# Designing an antibody Fv against an AlpA family protein

The target is an AlpA family phage regulatory protein from Alphaproteobacteria. The site combines a helical surface rich in charged side chains with a neighbouring loop.

Target sequence: MKDVIRFVSKKGLKEFVPYSPQHIDRLEKAGRFPKRVKLGPGRVAWVLSEIEDWIQGIVAKRDAKTAS

Starting design: VH: QVQLVQSGAEVKKPGSSVKVSCKASGYTFTSYVYSWVRQAPGQGLEYLGYIDPYDGETNYNEKFKGRVTITADKSTSTAYMELSSLRSEDTAVYYCARTPAYYEYVHGLAVWGQGTMVTVSS VL: DVVMTQSPLSLPVTLGQPASISCRSSQSVLSYNGNFLVNWFQQRPGQSPRRLIYKASKRASGVPDRFSGSGSGTDFTLKISRVEAEDVGVYYCMQARYALYTFGQGTKLEIK

Co-folded model of the target and the binder:
């Protein structure tokens, strides 16, 4: 299976995070969200795997350590 | 370019405390999570805990809970680790390391400081 | 805690030959979206650790392509296709699935 880079549009981010576009902008400006990629004039996207990694960070923080 | 610059070596007596600093370069201090790792002479790496300076959240390795305190000063872009009630077995090089906050668990410990030798001897 | 167990702990290698280091986790280090959250670090003599690999197989920026990582389940491997003199040092695996990271014991790589 070959890794393929996929992009997520700003509107498509709603499938992954329950944040407004304005909140995403604020988090990104603060360095707290993956950086957008410019695909052309007025067209931006995010790398899907980076969004998933960001989500994993939240999950890992919730789980700090296992009950071992 | 050097990203994390730590304070100098320390010699301490048992029972005292040490506070090691880790100064981050640049104005994006709160976009990283800062971790502390130690390495006793000739030994492996041991994780102490982290701080997220954006909201002040910390978490500590249970082995050091009660003795370790990790703090951050946003105004100086500096993270700190304080270890109290020092014992001879706390003799080690103490490293700070950082990761972009939005990748913190995937890209863990991406950039490391130069290390700070702390020697505990009577 | 997740225990990371490395083997071998000492690895003498002839210059130009391959090297392979194993790391086993005591429990799953799989992320919710199917990535194995294992990092590999190199520590050259007298230096701070340097990240080589993240997500078990992704090479960090600036790391030569002779370094590669792989693994599945709880078994992970760091490979050096052709060992160079600058590769002398200690190599550590680390789980990053849980926020309080744990390291393997280290593998000392030496040129024989």
């Amino acid at each position: 299976m070959k890794d393929v880079i996929r992009f997520v549009s700003k509107k498509g981010l709603k499938e992954f995070v329950p944040y407004s576009p304005q909140h995403i902008d604020r988090l990104e400006k603060a360095g707290r969200f993956p950086k957008r990629v410019k695909l052309g004039p007025g067209r931006v996207a995010w790398v899907l795997s980076e969004i998933e990694d960001w989500i994993q960070g939240i999950v890992a923080k919730r789980d700090a350590k296992t009950a071992s | 370019q050097v990203q994390l610059v730590q304070s100098g070596a320390e010699v301490k007596k048992p029972g005292s405390s040490v506070k090691v600093s880790c100064k981050a370069s640049g104005y994006t201090f709160t976009s990283y999570v800062y971790s502390w790792v130690r390495q006793a002479p000739g030994q492996g790496l041991e994780y102490l805990g982290y701080i997220d300076p954006y909201d002040g959240e910390t978490n500590y390795n249970e082995k050091f809970k009660g003795r370790v305190t990790i703090t951050a000063d946003k105004s100086t872009s500096t993270a700190y680790m304080e270890l109290s009630s020092l014992r001879s077995e706390d003799t080690a090089v103490y490293y700070c390391a950082r990761t972009p906050a939005y990748y913190e668990y995937v890209h863990g410990l991406a950039v490391w400081g130069q290390g700070t030798m702390v020697t505990v001897s009577s | 805690d997740v225990v990371m167990t490395q083997s071998p702990l000492s690895l003498p290698v002839t210059l130009g030959q391959p090297a392979s280091i194993s790391c086993r986790s005591s429990q799953s280090v799989l992320s919710y979206n199917g990535n194995f959250l294992v990092n590999w670090f190199q520590q050259r003599p007298g230096q701070s650790p340097r990240r080589l690999i993240y997500k078990a197989s992704k090479r960090a920026s600036g790391v030569p392509d002779r370094f590669s990582g792989s693994g599945s389940g709880t078994d992970f491997t760091l490979k050096i296709s052709r060992v160079e003199a600058e590769d002398v040092g200690v190599y550590y695996c680390m789980q990053a699935r849980y926020a309080l990271y744990t390291f393997g014991q280290g593998t000392k790589l030496e040129i024989k």

All structures and binding outcomes here come from computation, not measurement. Binder residues are marked VH or VL and numbered sequentially along each chain. Each mutant is built on and compared with the running best, initially the starting design.

## Mutant 1

Can you tell whether VH Tyr54→Asp + VH Tyr105→Gln damages the interface?

Prediction: Yes, binding likely suffers. In CDR-H2, VH Asp54 still lies against target Arg32 and adds a salt bridge to it. In CDR-H3, VH Gln105 keeps the tyrosine's contact with target Gly57 and Ala60 but loses Lys61. The new charge pair apparently cannot offset the cost, which may come from either change.

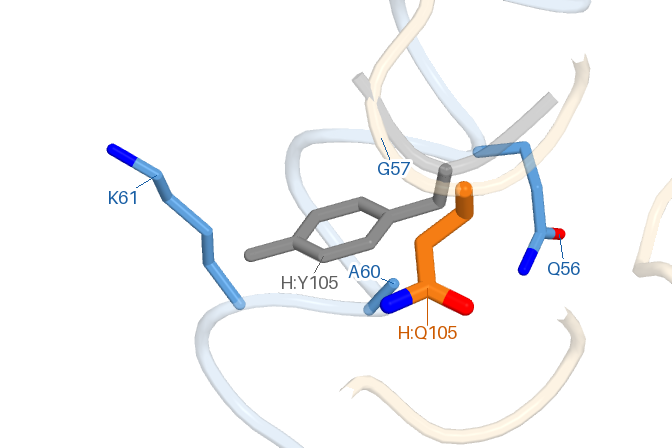
VH Tyr105→Gln, old side chain gray and new orange, with target Gln56, Gly57, Ala60 and Lys61 in blue. Each close-up shows one of several predicted models, with close polar atoms joined by dashes; the text goes by what most predictions agree on, which may be fewer bonds.

## Mutant 2

How would binding shift if the binder took on VH Glu57→Ile + VL Lys55→Tyr?

Prediction: It would likely weaken. VH Glu57 in CDR-H2 pairs with target Lys61, and VL Lys55 in CDR-L2 with target Asp53. Uncharged replacements cannot form these salt bridges, a plausible cause, though the mutant cannot be placed reliably on the target.

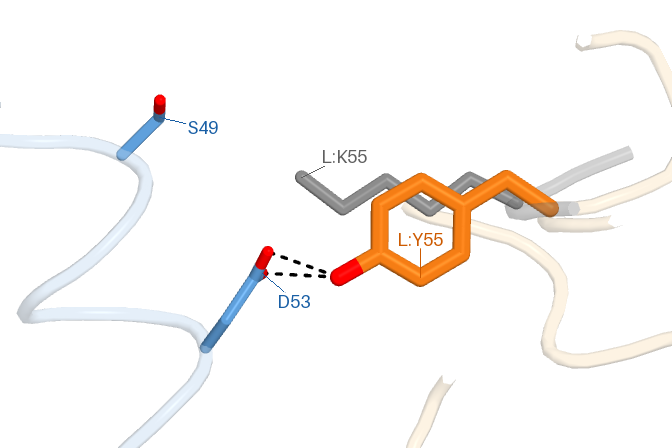
VL Lys55→Tyr, with target Ser49 and Asp53.

## Mutant 3

Does the VL Ala96→Thr mutant outperform the running best at binding?

Prediction: No, they likely perform alike. Neither side chain at this CDR-L3 position steadily touches the target. Elsewhere, VH His107 gains a hydrogen bond to target Asp53, while VL Leu37 and Tyr98 lose their packing against target Gln56 and Asp63, respectively. The change is not kept.

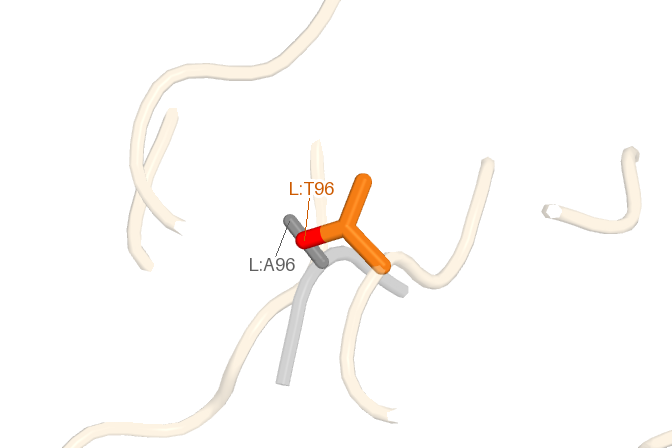
VL Ala96→Thr, with no target residue near enough to show.

## Mutant 4

Would VH Tyr105→Ala damage the interface?

Prediction: No, it likely benefits binding. The CDR-H3 tyrosine rests against target Gly57, Ala60 and Lys61, whereas alanine only grazes Gly57. VH Tyr103 also stops packing against target Asp53. Lost contacts do not explain a gain, but the bulky ring may have crowded the helix. This mutant becomes the running best.

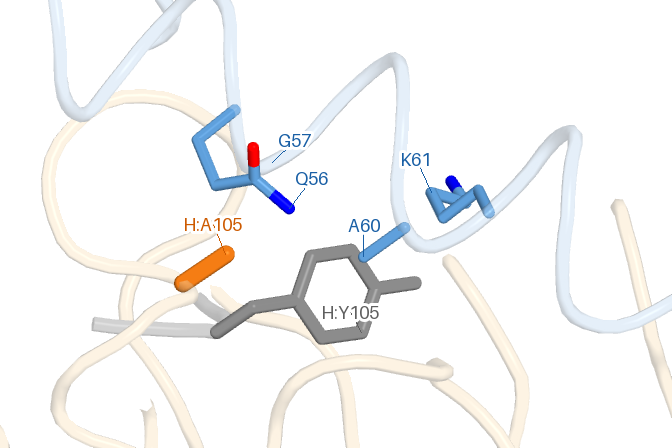
VH Tyr105→Ala, with target Gln56, Gly57, Ala60 and Lys61.

## Mutant 5

How would binding shift with VH Glu57→Asp?

Prediction: It would probably not shift. In the running best, the glutamate forms salt bridges with target Lys61 and Lys65. The shorter aspartate keeps them but gives up packing against Lys65, suggesting that charge matters more than length here. Glutamate stays.

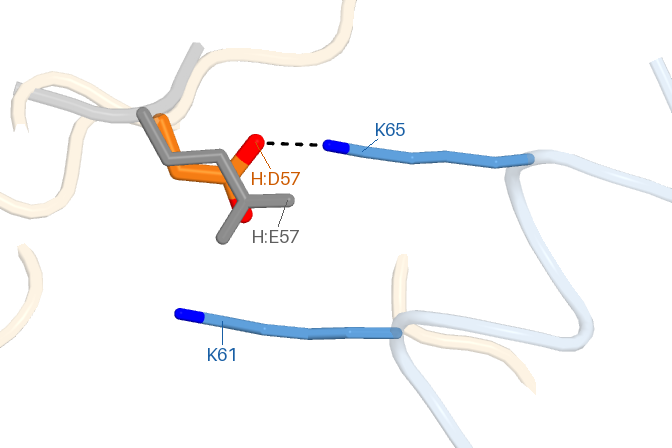
VH Glu57→Asp, with target Lys61 and Lys65.

## Mutant 6

Does VH Tyr32→Asn + VH Glu57→Asp outperform the running best?

Prediction: Yes, it likely outperforms. VH Asn32 in CDR-H1 only brushes target Arg32, as tyrosine does, and VH Asp57 keeps the lysine salt bridges. Meanwhile, VL Tyr32 trades packing against target Glu52, Ile55 and Gln56 for Val59. Since the aspartate alone is neutral, the gain probably comes from the asparagine or the combination, though the contacts do not show how. Both changes carry forward.

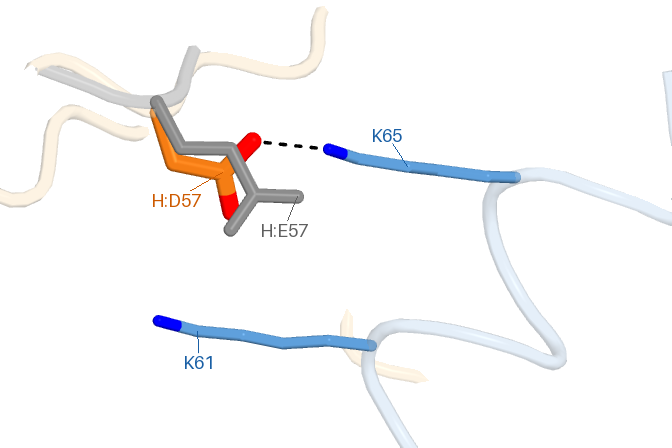
VH Glu57→Asp, beside target Lys61 and Lys65.

## Mutant 7

Can you tell whether VH Tyr54→Glu harms the interface?

Prediction: Yes, binding likely suffers. Both side chains lie against target Arg32, so contacts alone do not explain the loss. An aromatic ring may suit arginine's flat, charged group better than an acid does, which also fits the aspartate in Mutant 1.

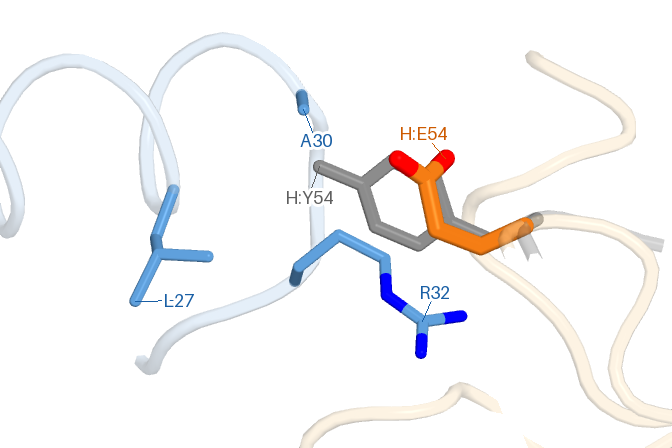
VH Tyr54→Glu, with target Leu27, Ala30 and Arg32.

## Mutant 8

How would binding respond to VH Glu104→Arg + VH Val106→Ile?

Prediction: It would likely weaken. In CDR-H3, VH Arg104 replaces a salt bridge to target Lys61 with a positive charge beside that lysine, while VH Ile106 meets target Asp53 as valine does. Among other shifts, VH Asp57 loses its bridge to target Lys65. Repulsion is a plausible cause, though neither change is tested alone.

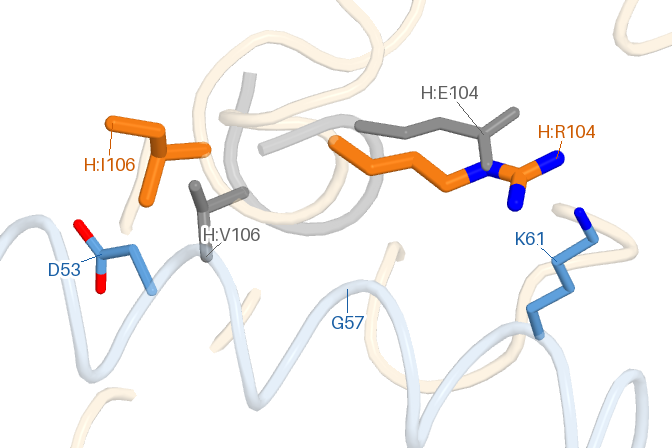
VH Glu104→Arg + VH Val106→Ile, with target Asp53, Gly57 and Lys61.

## Mutant 9

Does VL Tyr98→Trp + VL Leu100→Met outperform the running best?

Prediction: No, they likely perform alike. In CDR-L3, the larger VL Trp98 keeps contact with target Asp63 and adds Ala64, while VL Met100 loses most of leucine's contact with Ala64. These effects may cancel, and neither change is kept.

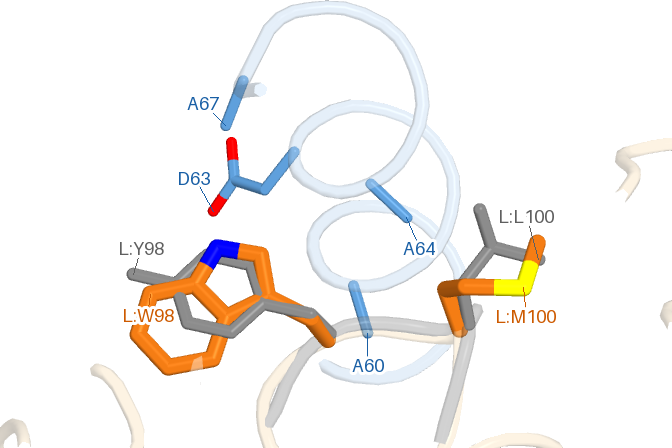
VL Tyr98→Trp + VL Leu100→Met, with target Ala60, Asp63, Ala64 and Ala67.

## Mutant 10

Would VH Asp57→Glu + VL Arg97→His damage the interface?

Prediction: Yes, binding likely suffers. VH Glu57 keeps the salt bridge to target Lys61 but now only rests against Lys65. In CDR-L3, VL His97 loses arginine's bridge to target Asp63 and skims Gln56 and Ala60. VL Tyr32 also reverts to its earlier packing. The loss cannot be assigned to either change.

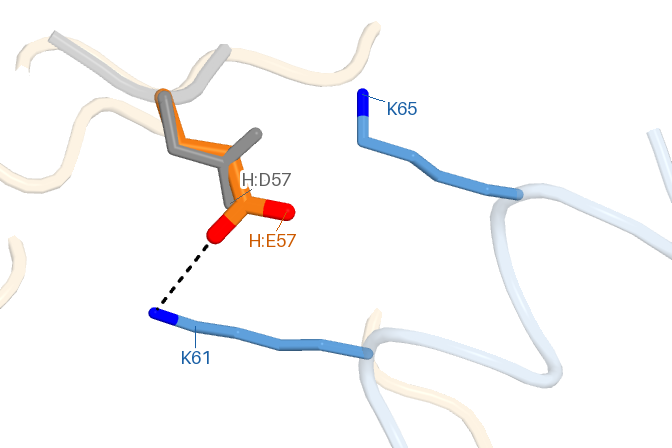
VH Asp57→Glu, with target Lys61 and Lys65.

## Mutant 11

How would binding shift if the binder took on VH Val33→Ile + VH Thr99→Pro?

Prediction: It would probably strengthen. Before and after, VH position 33 in CDR-H1 only grazes target Lys61, and VH position 99 in CDR-H3 makes no lasting contact. However, VH Tyr103 gains target Gly31 and takes over target Phe33 and Pro34 from VH Tyr102, while VH Ala101 leaves target Arg32. The rigid proline, the larger isoleucine or both may reshape CDR-H3. Both changes carry forward.

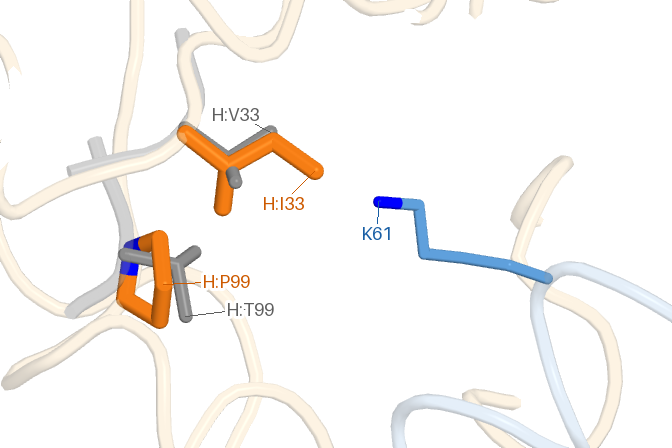
VH Val33→Ile + VH Thr99→Pro, with target Lys61.

## Mutant 12

Does VH Tyr103→Arg + VL Asn35→Arg outperform the running best?

Prediction: No, it likely underperforms. VH Tyr103 covers target Gly31, Phe33, Pro34 and Trp54, whereas arginine merely brushes target Glu50. In CDR-L1, VL Arg35 swaps a faint contact with target Asp53 for one with Lys2. A charged side chain probably suits the tyrosine's largely nonpolar patch poorly, although the VL change and wider contact shifts may contribute.

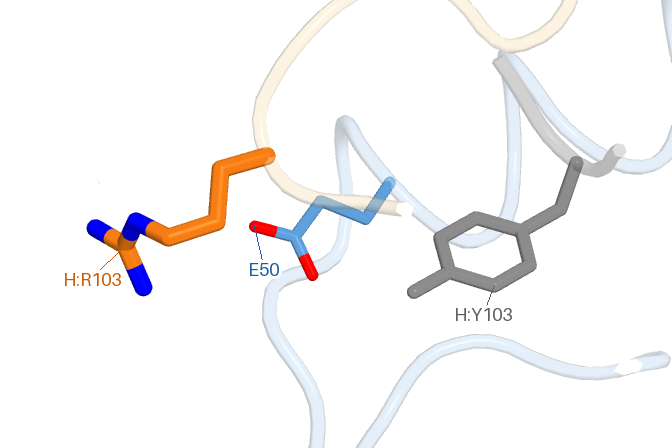
VH Tyr103→Arg near target Glu50, with the old binder overlaid on the new pose.

## Mutant 13

Can you tell whether VL Ser31→Thr + VL Arg97→Tyr damages the interface?

Prediction: No, binding likely holds. VL Thr31 in CDR-L1 lies against target Gln56 as serine does. VL Tyr97 gives up the salt bridge to target Asp63 and only skims Gln56 and Ala60. That bridge seems dispensable here, perhaps offset by a new backbone hydrogen bond between VH Thr58 and target Lys65. Neither change is kept.

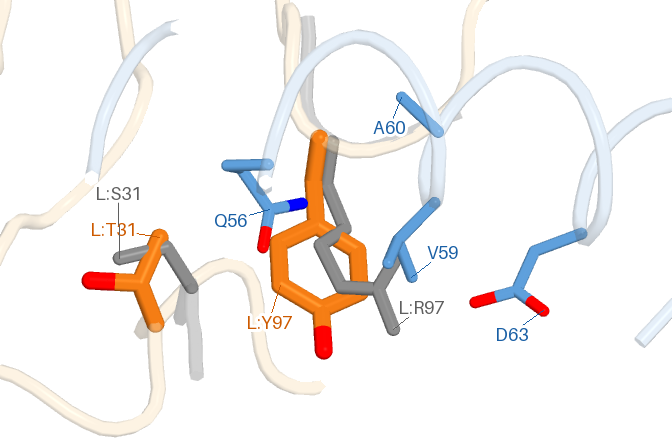
VL Ser31→Thr + VL Arg97→Tyr, with target Gln56, Val59, Ala60 and Asp63.

## Mutant 14

How would binding shift with VH Asn59→Pro?

Prediction: It would likely weaken. This CDR-H2 asparagine rests against target Lys65, whereas proline makes only glancing contact with target Ala64. The cost may lie in the lost packing or in proline's constraint on the backbone.

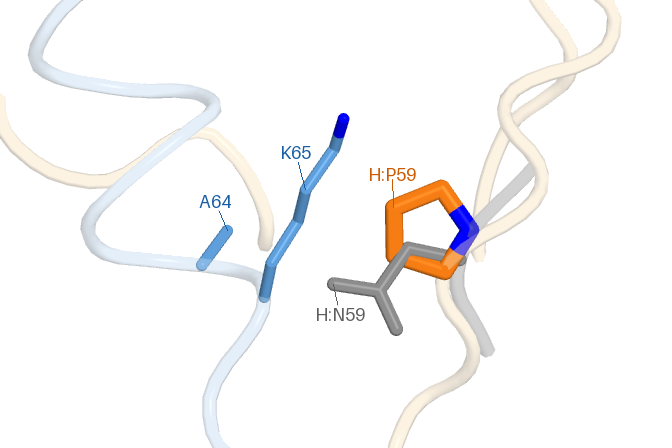
VH Asn59→Pro, with target Ala64 and Lys65.

## Mutant 15

Does the VL Tyr98→Met mutant outperform the running best?

Prediction: No, they likely perform alike. Methionine keeps the contact with target Asp63 and adds Ala64, as tryptophan does in Mutant 9. The position seems to accept different large side chains without benefiting from the added contact. Tyrosine stays.

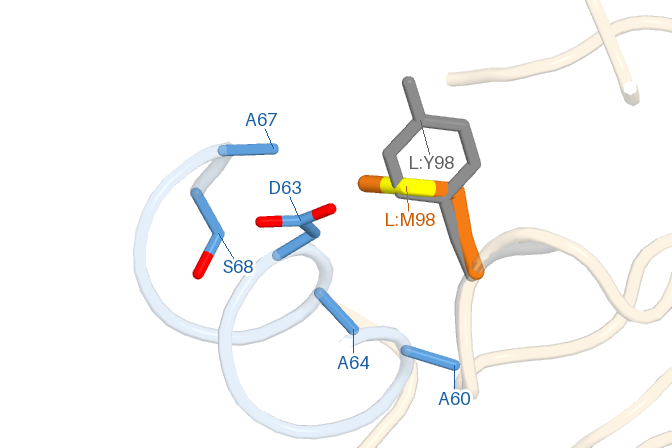
VL Tyr98→Met, with target Ala60, Asp63, Ala64, Ala67 and Ser68.

## Mutant 16

Would VH Tyr102→His + VL Leu100→Asn harm the interface?

Prediction: Yes, binding likely suffers. VH Tyr102 in CDR-H3 sits against target Arg32 and Trp54, while the smaller histidine finds no stable contact, and VH Tyr103 loses target Gly31. VL Asn100 still meets target Ala64. Lost aromatic packing is a reasonable explanation, but the more polar asparagine could also contribute.

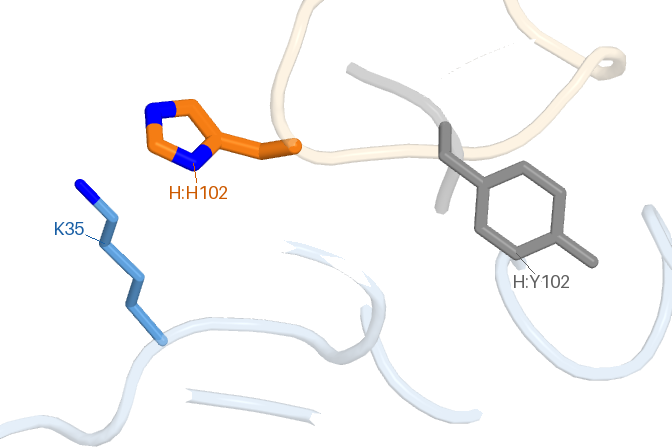
VH Tyr102→His near target Lys35, with the old binder overlaid on the new pose.

## Mutant 17

How would binding respond to VH Tyr103→Trp?

Prediction: It would probably not shift. Tryptophan retains target Phe33, Pro34 and Trp54 and exchanges Gly31 for Lys35. Another broad aromatic face appears to cover this patch about as well. Tyrosine stays.

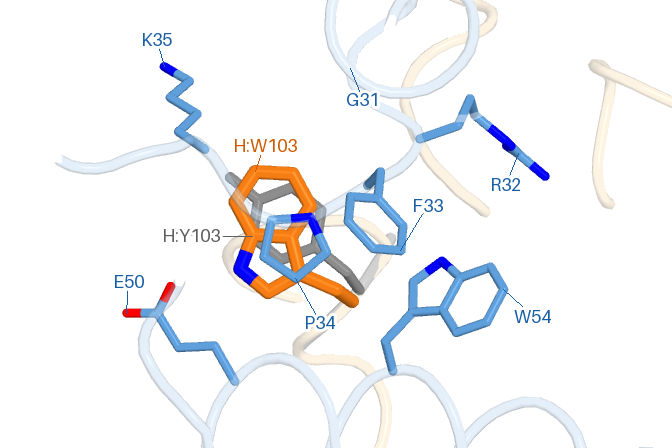
VH Tyr103→Trp, with target Gly31 through Lys35, Glu50 and Trp54.

## Mutant 18

Does VH Tyr103→Ile + VL Tyr98→Leu outperform the running best?

Prediction: No, it likely underperforms. VH Ile103 keeps target Pro34 but loses Gly31, Phe33 and Trp54, and VH Tyr102 also loses target Trp54. VL Leu98 meets target Asp63 and Ala64 like the tolerated methionine. The likelier cause is therefore that isoleucine, though nonpolar, cannot cover the patch as a ring does.

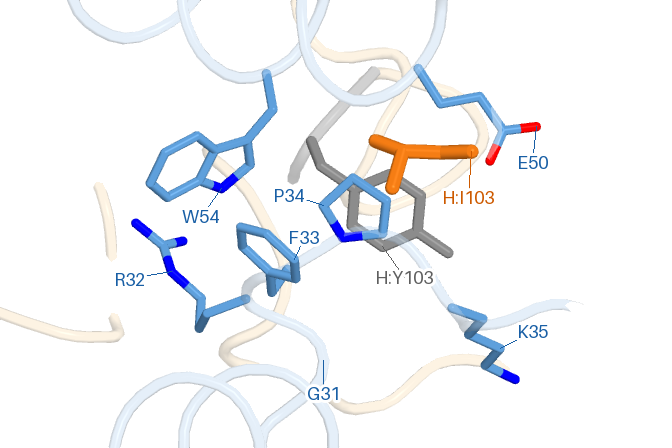
VH Tyr103→Ile, with target Gly31 through Lys35, Glu50 and Trp54.

## The overall best design

Mutant 11 is the overall best, with a confidently modelled interface and far better predicted binding than the start. It carries VH Tyr32→Asn + VH Val33→Ile + VH Glu57→Asp + VH Thr99→Pro + VH Tyr105→Ala, with VL unchanged.

Final design: VH: QVQLVQSGAEVKKPGSSVKVSCKASGYTFTSNIYSWVRQAPGQGLEYLGYIDPYDGDTNYNEKFKGRVTITADKSTSTAYMELSSLRSEDTAVYYCARPPAYYEAVHGLAVWGQGTMVTVSS VL: DVVMTQSPLSLPVTLGQPASISCRSSQSVLSYNGNFLVNWFQQRPGQSPRRLIYKASKRASGVPDRFSGSGSGTDFTLKISRVEAEDVGVYYCMQARYALYTFGQGTKLEIK

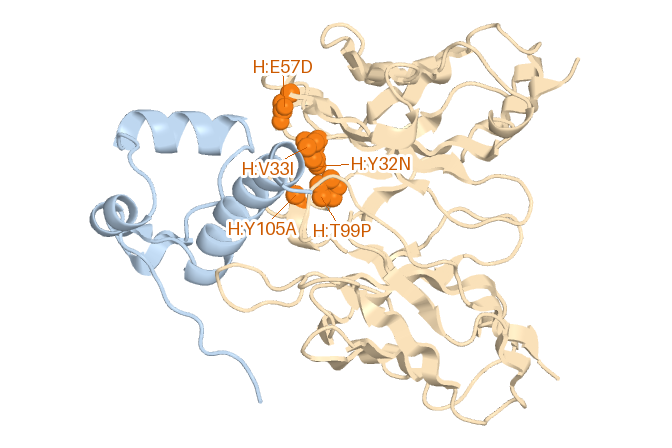
The final complex, with the target pale blue, the binder pale orange and side chains that differ from the start as orange spheres.

## What this target wants from a binder

Around the target's loop, the predictions favor aromatic side chains: VH Tyr54 against target Arg32, VH Tyr102 against target Arg32 and Trp54, and tyrosine or tryptophan at VH 103 over target Phe33, Pro34 and Trp54.

Along the helix, they favor complementary charges. VH Asp52 pairs with target Lys61 as well as Arg32, an acid at VH 57 with target Lys61 and Lys65, and VL Lys55 with target Asp53. VH Asn59 adds packing against target Lys65, while VL 98 is more permissive.

They also favor a small residue at VH 105, along with VH Asn32 (tested with Asp57) and the VH Ile33 and Pro99 pair. VH positions 32, 33 and 99 make little direct contact and may instead shape the loops.

The predictions argue against acids at VH 54 and proline at VH 59. Less certainly, because the changes come in pairs, they disfavor arginine at VH 104, histidine at VH 102, arginine or isoleucine at VH 103, and removing the charges at VH 57 and VL 55 together.